# Designing a minibinder against a bacterial ArsR family transcriptional regulator

The target is a bacterial ArsR family transcriptional regulator.

Target sequence: MVDNSSSLDTVFRALADPTRRAMLRELATHPRTVSELAAPFDISLAGASKHIQILERAGLIQREVQGRVHTCRLDARPLHVGAEWIRHYERFWNQKLDVLDSLLRAEDARTSTAPSPSLPRTRKPPTSRRKP

Starting binder: SSEVAAFDMFVKLISKMAELLKIEKKFKKFLRSGDDDDDEEIERLKKKLRKLIREIRDGLKELRDFFKEMEAEEEESQ

Co-folded model of the target and the binder:
Amino acid sequence: MVDNSSSLDTVFRALADPTRRAMLRELATHPRTVSELAAPFDISLAGASKHIQILERAGLIQREVQGRVHTCRLDARPLHVGAEWIRHYERFWNQKLDVLDSLLRAEDARTSTAPSPSLPRTRKPPTSRRKP
Amino acid sequence: SSEVAAFDMFVKLISKMAELLKIEKKFKKFLRSGDDDDDEEIERLKKKLRKLIREIRDGLKELRDFFKEMEAEEEESQ
């Protein structure tokens, strides 16, 4: 079985960059060469090649070679995982969201019980009431 | 195609997750300062975080349901 945690980290890191997300959106319509992928973005051909290598390492694109022409094609196979992989990914994020949800509820309770902005906090405030 | 649909779901989900992490970091920074001027920004960030939490939970479920349906179709074709 493939190491899913390492593969997921690589995919997540590959998709964190907005240029790479836009490149994948372009490839979702039809395959394109490296220069065709670079053209709609304000990046060098070398910069585009680096983005493409990151996407290829994540398994999100495949390179098709016919002679000297290298054509990139979207590969959605890293998104095709069994129910167990999805359950693991969903569980991780739901746990994180639960912790954040609790933090938000705790903040709501604090603001509801302290309606006056002049009430002191346990943290050292950057501003304090001046005394004449 | 199903590859395009799966891609759109995944990209949308990852974009929301990246935004959540960014907003969470900013929210925690404002909580530490305790400045009264920050209370309005804290409330705005809380609203953004709640929306993103809901959207990410929905996106995770949508993607899970999508792959479940694909697995069922593969079993039927055997």
């Amino acid at each position: 079985m493939v190491d899913n945690s390492s593969s997921l980290d690589t995919v997540f890191r590959a998709l964190a960059d907005p240029t790479r997300r836009a490149m994948l959106r372009e490839l979702a319509t039809h395959p394109r060469t490296v220069s065709e992928l670079a053209a709609p973005f304000d990046i060098s051909l070398a910069g585009a090649s680096k983005h493409i290598q990151i996407l290829e390492r994540a398994g999100l694109i495949q390179r098709e070679v016919q002679g000297r022409v290298h054509t990139c094609r979207l590969d959605a196979r890293p998104l095709h995982v069994g129910a167990e992989w999805i359950r693991h990914y969903e569980r991780f994020w739901n746990q994180k969201l639960d912790v954040l949800d609790s933090l938000l509820r705790a903040e709501d309770a604090r603001t509801s019980t302290a309606p006056s902005p002049s009430l002191p906090r346990t943290r050292k405030p950057p501003t304090s009431r001046r005394k004449p | 195609s199903s590859e395009v649909a799966a891609f759109d779901m995944f990209v949308k989900l990852i974009s929301k997750m990246a935004e959540l992490l960014k907003i969470e970091k900013k929210f925690k920074k404002f909580l530490r300062s305790g400045d009264d001027d920050d209370d309005e920004e804290i409330e705005r960030l809380k609203k953004k975080l709640r929306k993103l939490i809901r959207e990410i939970r929905d996106g995770l479920k949508e993607l899970r349901d999508f792959f479940k349906e694909m697995e069922a179709e593969e079993e039927e074709s055997q």

All structures and effects of sequence changes described here are computational predictions, not measurements.

## Along the two binder helices

The first mutant is p.Asp35Asn + p.Leu49Phe. Binder Asp35 is a loop residue without a stable partner, while Leu49, in helix 2, rests on target Leu100 and Leu104. As a variant of the starting sequence, it is predicted to be a weaker binder and is dropped. Asn35 stays free and Phe49 meets the same leucines, but distant contacts with target Arg21, Ala76 and His80 disappear. The larger ring may disturb how the helices sit, though neither replacement is tested alone.

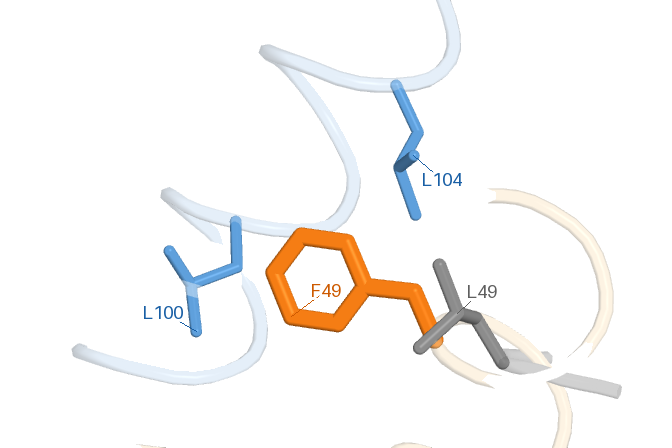
The p.Leu49Phe site beside target Leu100 and Leu104, with the old side chain gray, the new one orange and target residues blue. Only one of the repeated predictions is pictured each time, with dashes for its possible hydrogen bonds; the discussion ignores those that don't recur across predictions.

Next is p.Asp36Glu + p.Phe67Ala. Binder Asp36 has no regular partner, and Phe67 lies against target Leu79 and Ile86. Built from the starting sequence, this mutant is predicted to be neither stronger nor weaker, and it is not kept. Neither new residue holds a contact, so the ring seems dispensable in this background.

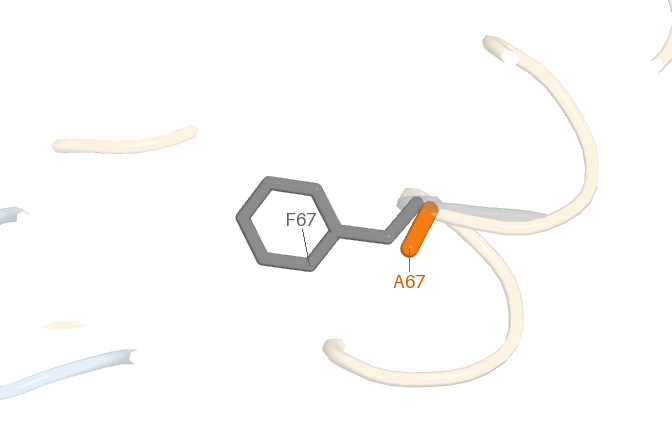
The p.Phe67Ala site, with the old binder laid onto the new pose and no target residue near enough to draw.

In p.Phe7Leu + p.Ser15Gly + p.Leu60Phe, the outgoing Phe7 of helix 1 touches target Leu24, Leu74 and Leu79, Ser15 hydrogen-bonds to target Arg21, and Leu60 of helix 2 leans on target Glu90. The combination yields a binder predicted to grip more firmly, and it becomes the parent sequence. Leu7 keeps all those leucines, Gly15 only grazes Arg21, and Phe60 adds target Tyr89 and Trp93. That aromatic packing is a plausible source of the gain, but the replacements cannot be separated.

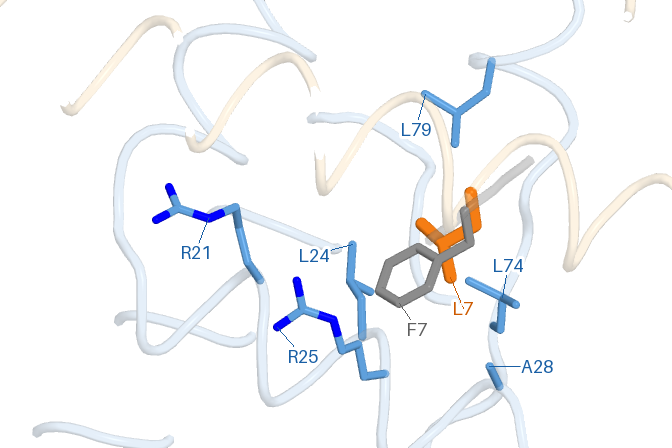
The p.Phe7Leu site among target Arg21, Leu24, Arg25, Ala28, Leu74 and Leu79.

## The edges of the interface and the patch around target Ile86

The mutant p.Ala6Val + p.Asp39Glu alters one residue in each helix, neither in regular contact with the target. It is predicted to be a stronger binder than the parent sequence and takes its place. Val6 reaches target Leu79, while Glu39 forms a salt bridge with target Arg110, despite lying near acidic Glu107. Either slightly longer side chain could help by closing a gap.

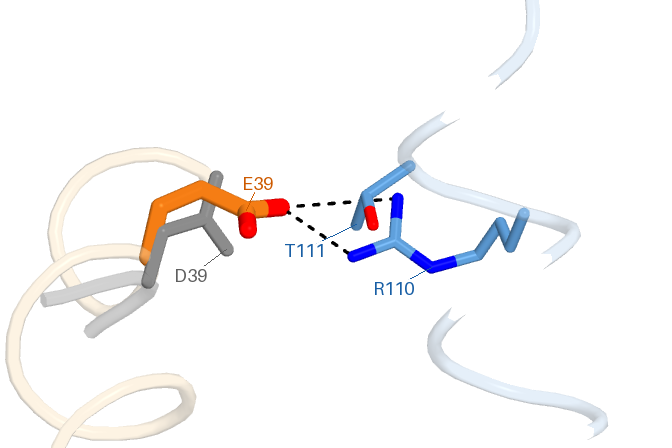
The p.Asp39Glu site with target Arg110 and Thr111.

With p.Arg64Phe + p.Lys68Arg, attention moves along helix 2. Binder Arg64 lies across target Ile86 and Arg87 and pairs with Glu90, while Lys68 sits near the like charge of Arg87. Modelled affinity is about level with that of the parent sequence, which stays. Phe64 contacts target Ala83 and Arg87, and Arg68 just brushes Ala83. New packing and less repulsion may offset the lost salt bridge.

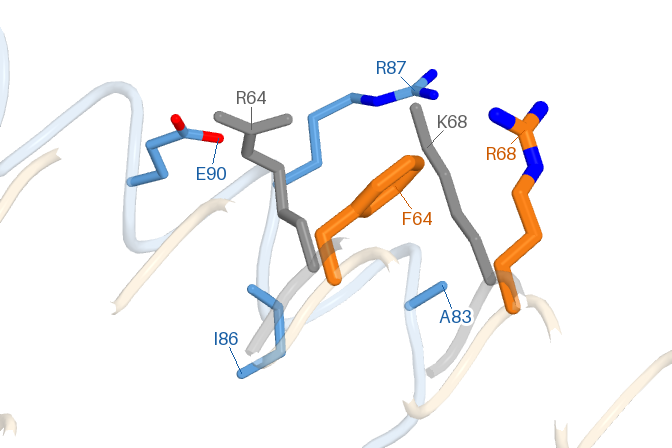
The p.Arg64Phe + p.Lys68Arg sites with target Ala83, Ile86, Arg87 and Glu90.

In p.Glu39Ala + p.Phe67Arg, binder Glu39 starts out paired with target Arg110, and Phe67 by now covers target His80 through Ala83, plus Ile86. The mutant is expected to grip far less firmly than the parent sequence and is discarded. Ala39 touches nothing. Arg67 leaves the patch and pairs with target Glu84, but also approaches the positive Arg87. Both the lost bridge and the lost ring packing could contribute.

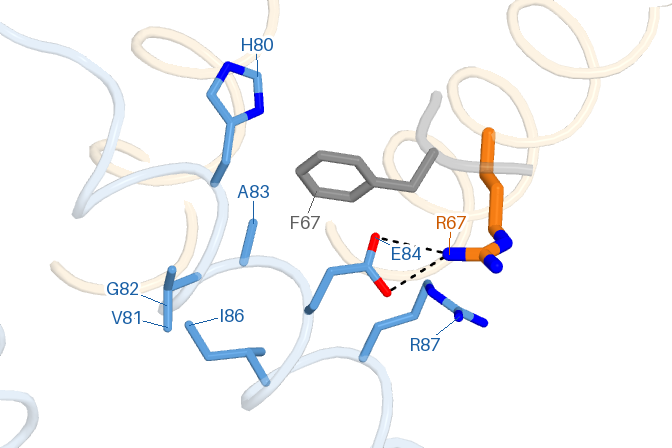
The p.Phe67Arg site with target His80 through Glu84, Ile86 and Arg87.

The single replacement p.Glu3Asp shortens an acid at the start of helix 1 that touches target Ala76. This variant is predicted to bind more strongly and becomes the parent sequence. Asp3 keeps Ala76 and adds a hydrogen bond to target His80, while binder Phe10 gains target Leu8. With charge unchanged, the likely advantage is geometric: the shorter side chain places its carboxylate where the histidine can use it.

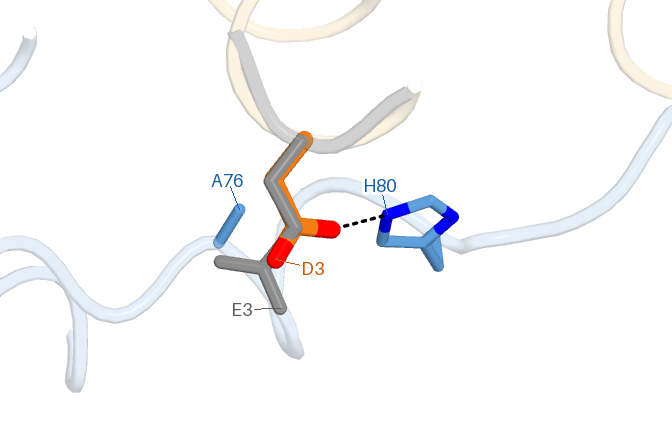
The p.Glu3Asp site with target Ala76 and His80, the old binder laid onto the new pose.

## The hydrophobic face of helix 1

In p.Ala18Leu + p.Leu31Ile, binder Ala18 skims target Ala16 and Arg21, and Leu31 rests on target Leu103 and Glu107. Built from the parent sequence, this is predicted to be much the weaker binder and is not retained. Leu18 finds no stable partner, Ile31 keeps only Leu103, and binder Ile14 and Met17 lose target Leu15 and Phe12, respectively. Extra bulk at 18 or altered branching at 31 may unsettle the helix.

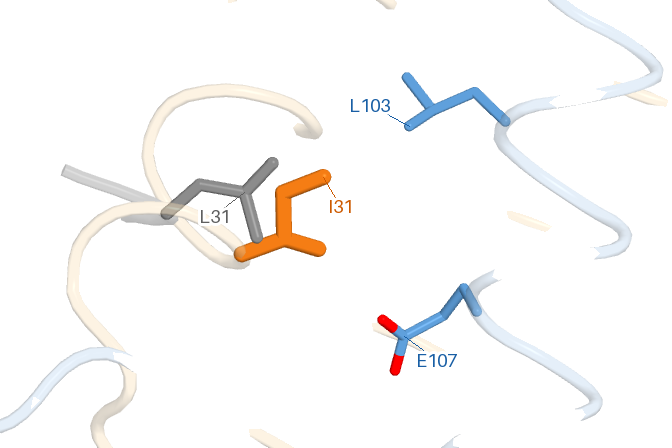
The p.Leu31Ile site with target Leu103 and Glu107.

The replacement p.Phe10Leu concerns a binder ring set among target Leu8, Phe12, Leu79 and Ile86. It yields a much looser predicted grip, so the parent sequence stands. Leu10 keeps Leu79 and Ile86, but exchanges Leu8 and Phe12 for target Leu15, Gly82 and Ala83. Binder Met17 also loses Phe12. Leucine remains well surrounded, yet apparently cannot span this hydrophobic site as the ring does.

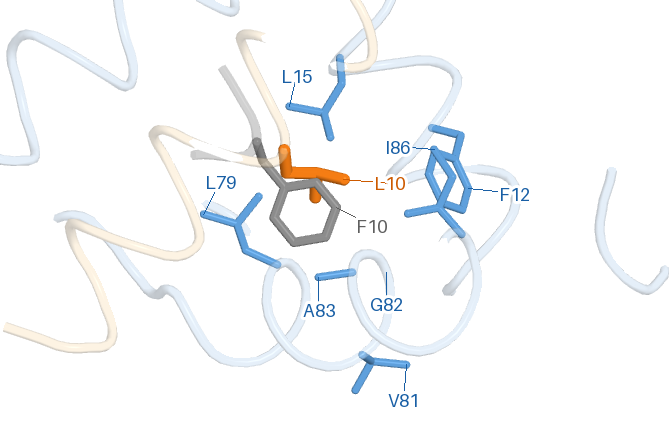
The p.Phe10Leu site with target Phe12, Leu15, Leu79, Val81, Gly82, Ala83 and Ile86.

The mutant p.Phe10Leu + p.Ile14Val + p.Leu31Ile combines replacements at 10 and 31 with a trim of binder Ile14, which contacts target Phe12 and Leu15. It is a far weaker predicted binder than the parent sequence and is set aside. Val14 keeps both partners, but Leu10 again lacks target Leu8 and Phe12, and Ile31 lacks Glu107. Since p.Phe10Leu alone is so costly, little can be inferred about its companions.

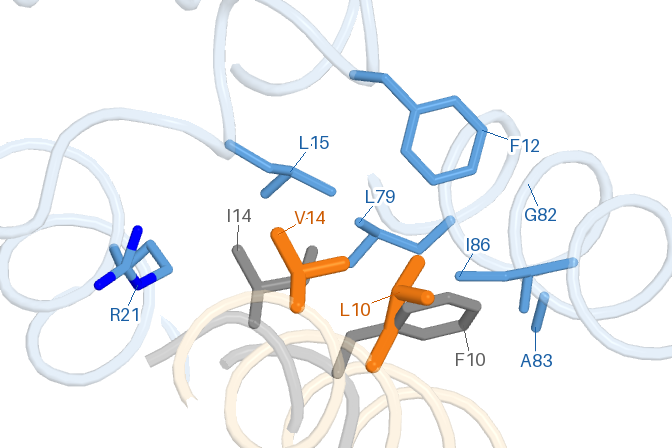
The p.Phe10Leu + p.Ile14Val sites with target Phe12, Leu15, Arg21, Leu79, Gly82, Ala83 and Ile86.

## The target helix from Trp93 to Asp108

In p.Asp37Asn + p.Lys46Glu, the binder's loop residue Asp37 only grazes target Arg123, whereas Lys46 of helix 2 lies on target Leu104 and forms salt bridges with Glu107 and Asp108. Against the parent sequence, this mutant is much weaker in the prediction and is dropped. Asn37 is free, and Glu46 keeps Leu104 but brings a negative charge up to Asp108. Trading attraction for repulsion is the likeliest cause, although it is not isolated.

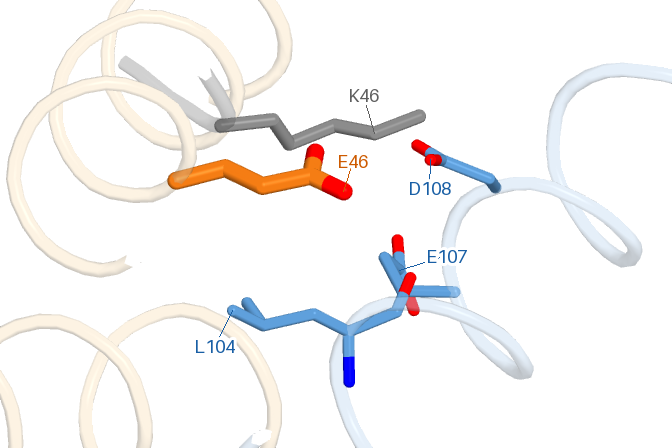
The p.Lys46Glu site with target Leu104, Glu107 and Asp108.

Next, p.Lys46Asn + p.Arg57Ser + p.Phe66Met changes that lysine along with binder Arg57, which bridges to target Asp98 and Asp101, hydrogen-bonds to Asn94 and lies on Leu97. Binder Phe66 has no regular partner. The computed grip is far looser than that of the parent sequence, which remains. Asn46 hydrogen-bonds to the backbone of target Leu104, Ser57 scarcely reaches Leu97, and Met66 stays free. Neutral polar groups seem poor substitutes for long cations along this acidic stretch.

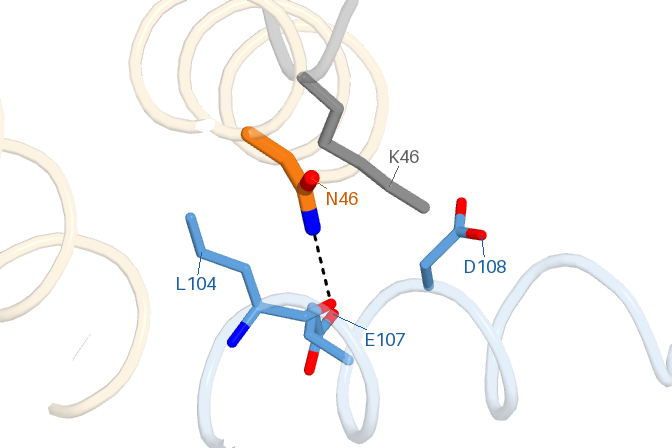
The p.Lys46Asn site with target Leu104, Glu107 and Asp108.

The replacement p.Leu21Ile alters a helix 1 residue lying against target Trp93 and Lys96. The variant is predicted to be about as effective as the parent sequence and is not adopted. Ile21 keeps Trp93 but loses Lys96, and binder Leu20 loses target Leu97. Those lost contacts apparently matter little here.

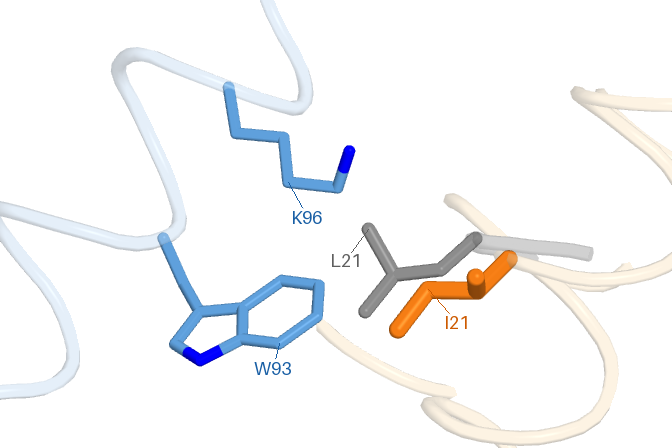
The p.Leu21Ile site with target Trp93 and Lys96.

## Around target Phe12 and Ile86

The pair p.Phe10Leu + p.Ile14Val shrinks the binder ring that touches target Leu8, Phe12, Leu79 and Ile86, and the isoleucine on target Phe12 and Leu15. This mutant is predicted to be far weaker than the parent sequence and is not kept. Val14 holds its partners, but Leu10 again shifts toward target Gly82 and Ala83. The smaller neighbor does not appear to make up for the missing ring.

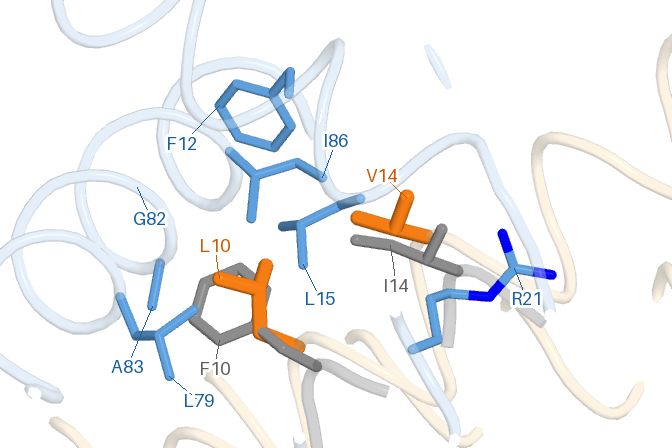
The p.Phe10Leu + p.Ile14Val sites with target Phe12, Leu15, Arg21, Leu79, Gly82, Ala83 and Ile86.

In p.Phe10Leu + p.Asp37Ala + p.Phe67Gln, the same ring is replaced along with binder Asp37, near target Arg123, and Phe67, on target His80 through Ala83 and Ile86. The predicted grip is much less firm, and the parent sequence stays. The binder shifts on the target: Leu10 misses Leu8 and Phe12, Ala37 is free, and Gln67 leaves its patch to hydrogen-bond with target Arg87. Losing both rings may let this end slide.

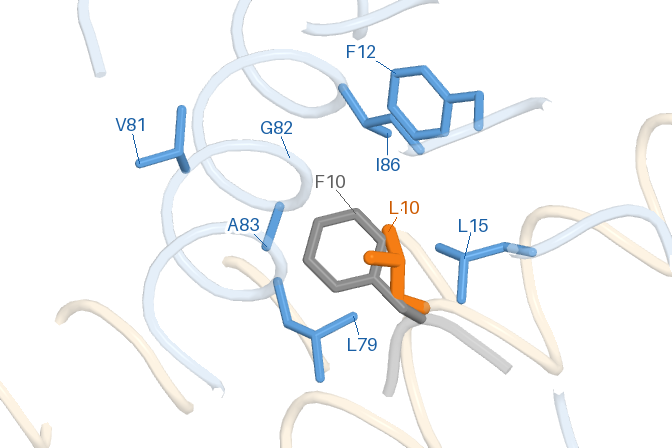
The p.Phe10Leu site with target Phe12, Leu15, Leu79, Val81, Gly82, Ala83 and Ile86.

The mutant p.Phe10Leu + p.Val11Thr + p.Glu75Ala pairs the change at 10 with others at binder Val11, which rests on target Arg21 and Arg25, and Glu75, which has no stable partner. It is a much weaker predicted binder than the parent sequence and is discarded. Thr11 keeps only Arg21, Ala75 is free, and Leu10 loses target Leu8, Phe12 and Ile86. The missing ring is probably explanation enough.

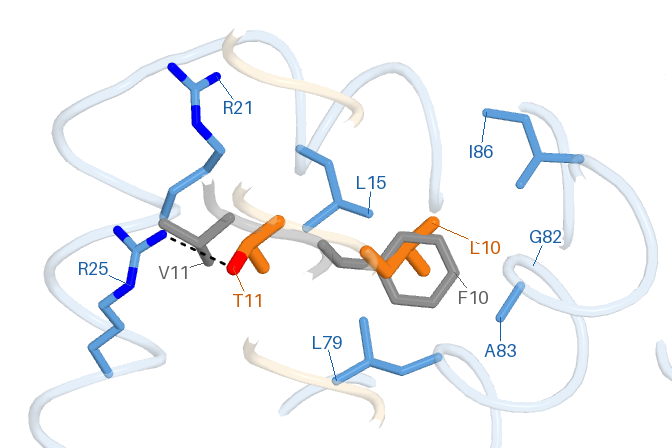
The p.Phe10Leu + p.Val11Thr sites with target Leu15, Arg21, Arg25, Leu79, Gly82, Ala83 and Ile86.

In p.Ile14Val + p.Leu21Ile + p.Phe67Gln, the outgoing binder residues touch target Phe12 and Leu15, Trp93 and Lys96, and the patch running from His80 to Ile86, respectively. Built from the parent sequence, this is predicted to be much the weaker binder and is dropped. Val14 keeps its partners, Ile21 keeps Trp93, and Gln67 again turns to target Arg87. Because p.Leu21Ile is tolerated alone, suspicion falls on the other replacements or their combination. Alanine at 67 was tolerated earlier, so any need for the ring may depend on the background.

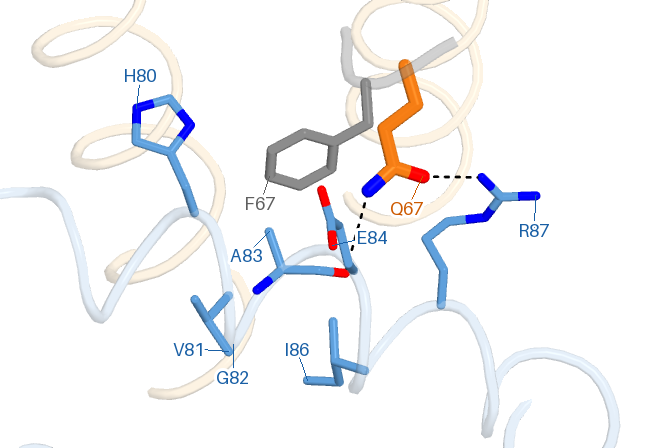
The p.Phe67Gln site with target His80 through Glu84, Ile86 and Arg87.

## What the target asks of a binder

The best design carries p.Glu3Asp + p.Ala6Val + p.Phe7Leu + p.Ser15Gly + p.Asp39Glu + p.Leu60Phe. It is predicted to bind far better than the start, with a confidently modelled interface.

Final binder: SSDVAVLDMFVKLIGKMAELLKIEKKFKKFLRSGDDDDEEEIERLKKKLRKLIREIRDGFKELRDFFKEMEAEEEESQ

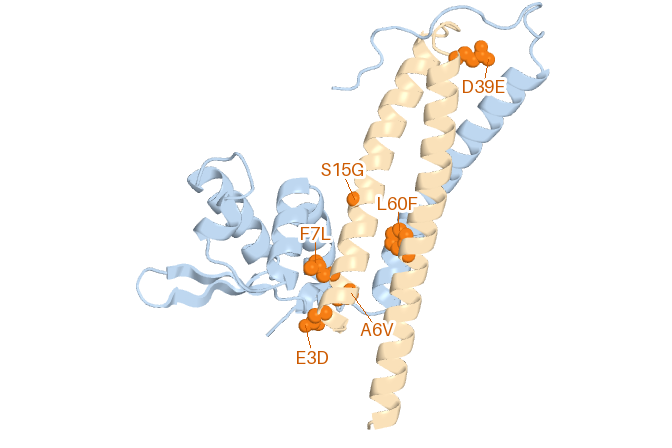
The final complex, with the target pale blue, the binder pale orange and side chains that differ from the start as orange spheres.

The predictions favor a long hydrophobic face with well-placed charges alongside. The clearest single-residue preferences are phenylalanine at binder position 10, reaching target Leu8, Phe12, Leu79 and Ile86, and aspartate at 3, bonding to target His80. Valine at 6 and leucine at 7 on target Leu79, and phenylalanine at 60 against target Tyr89 and Trp93, are favored as parts of combinations. Binder position 21 accepts leucine or isoleucine.

Along the target's acidic stretch, the predictions favor long positive side chains: binder Lys46 for Glu107 and Asp108, and Arg57 for Asp98 and Asp101. They argue against leucine at binder position 10 and, less conclusively because other replacements came along, against acidic or short polar residues at 46, serine at 57, arginine or glutamine at 67, and extra bulk at 18 or 49.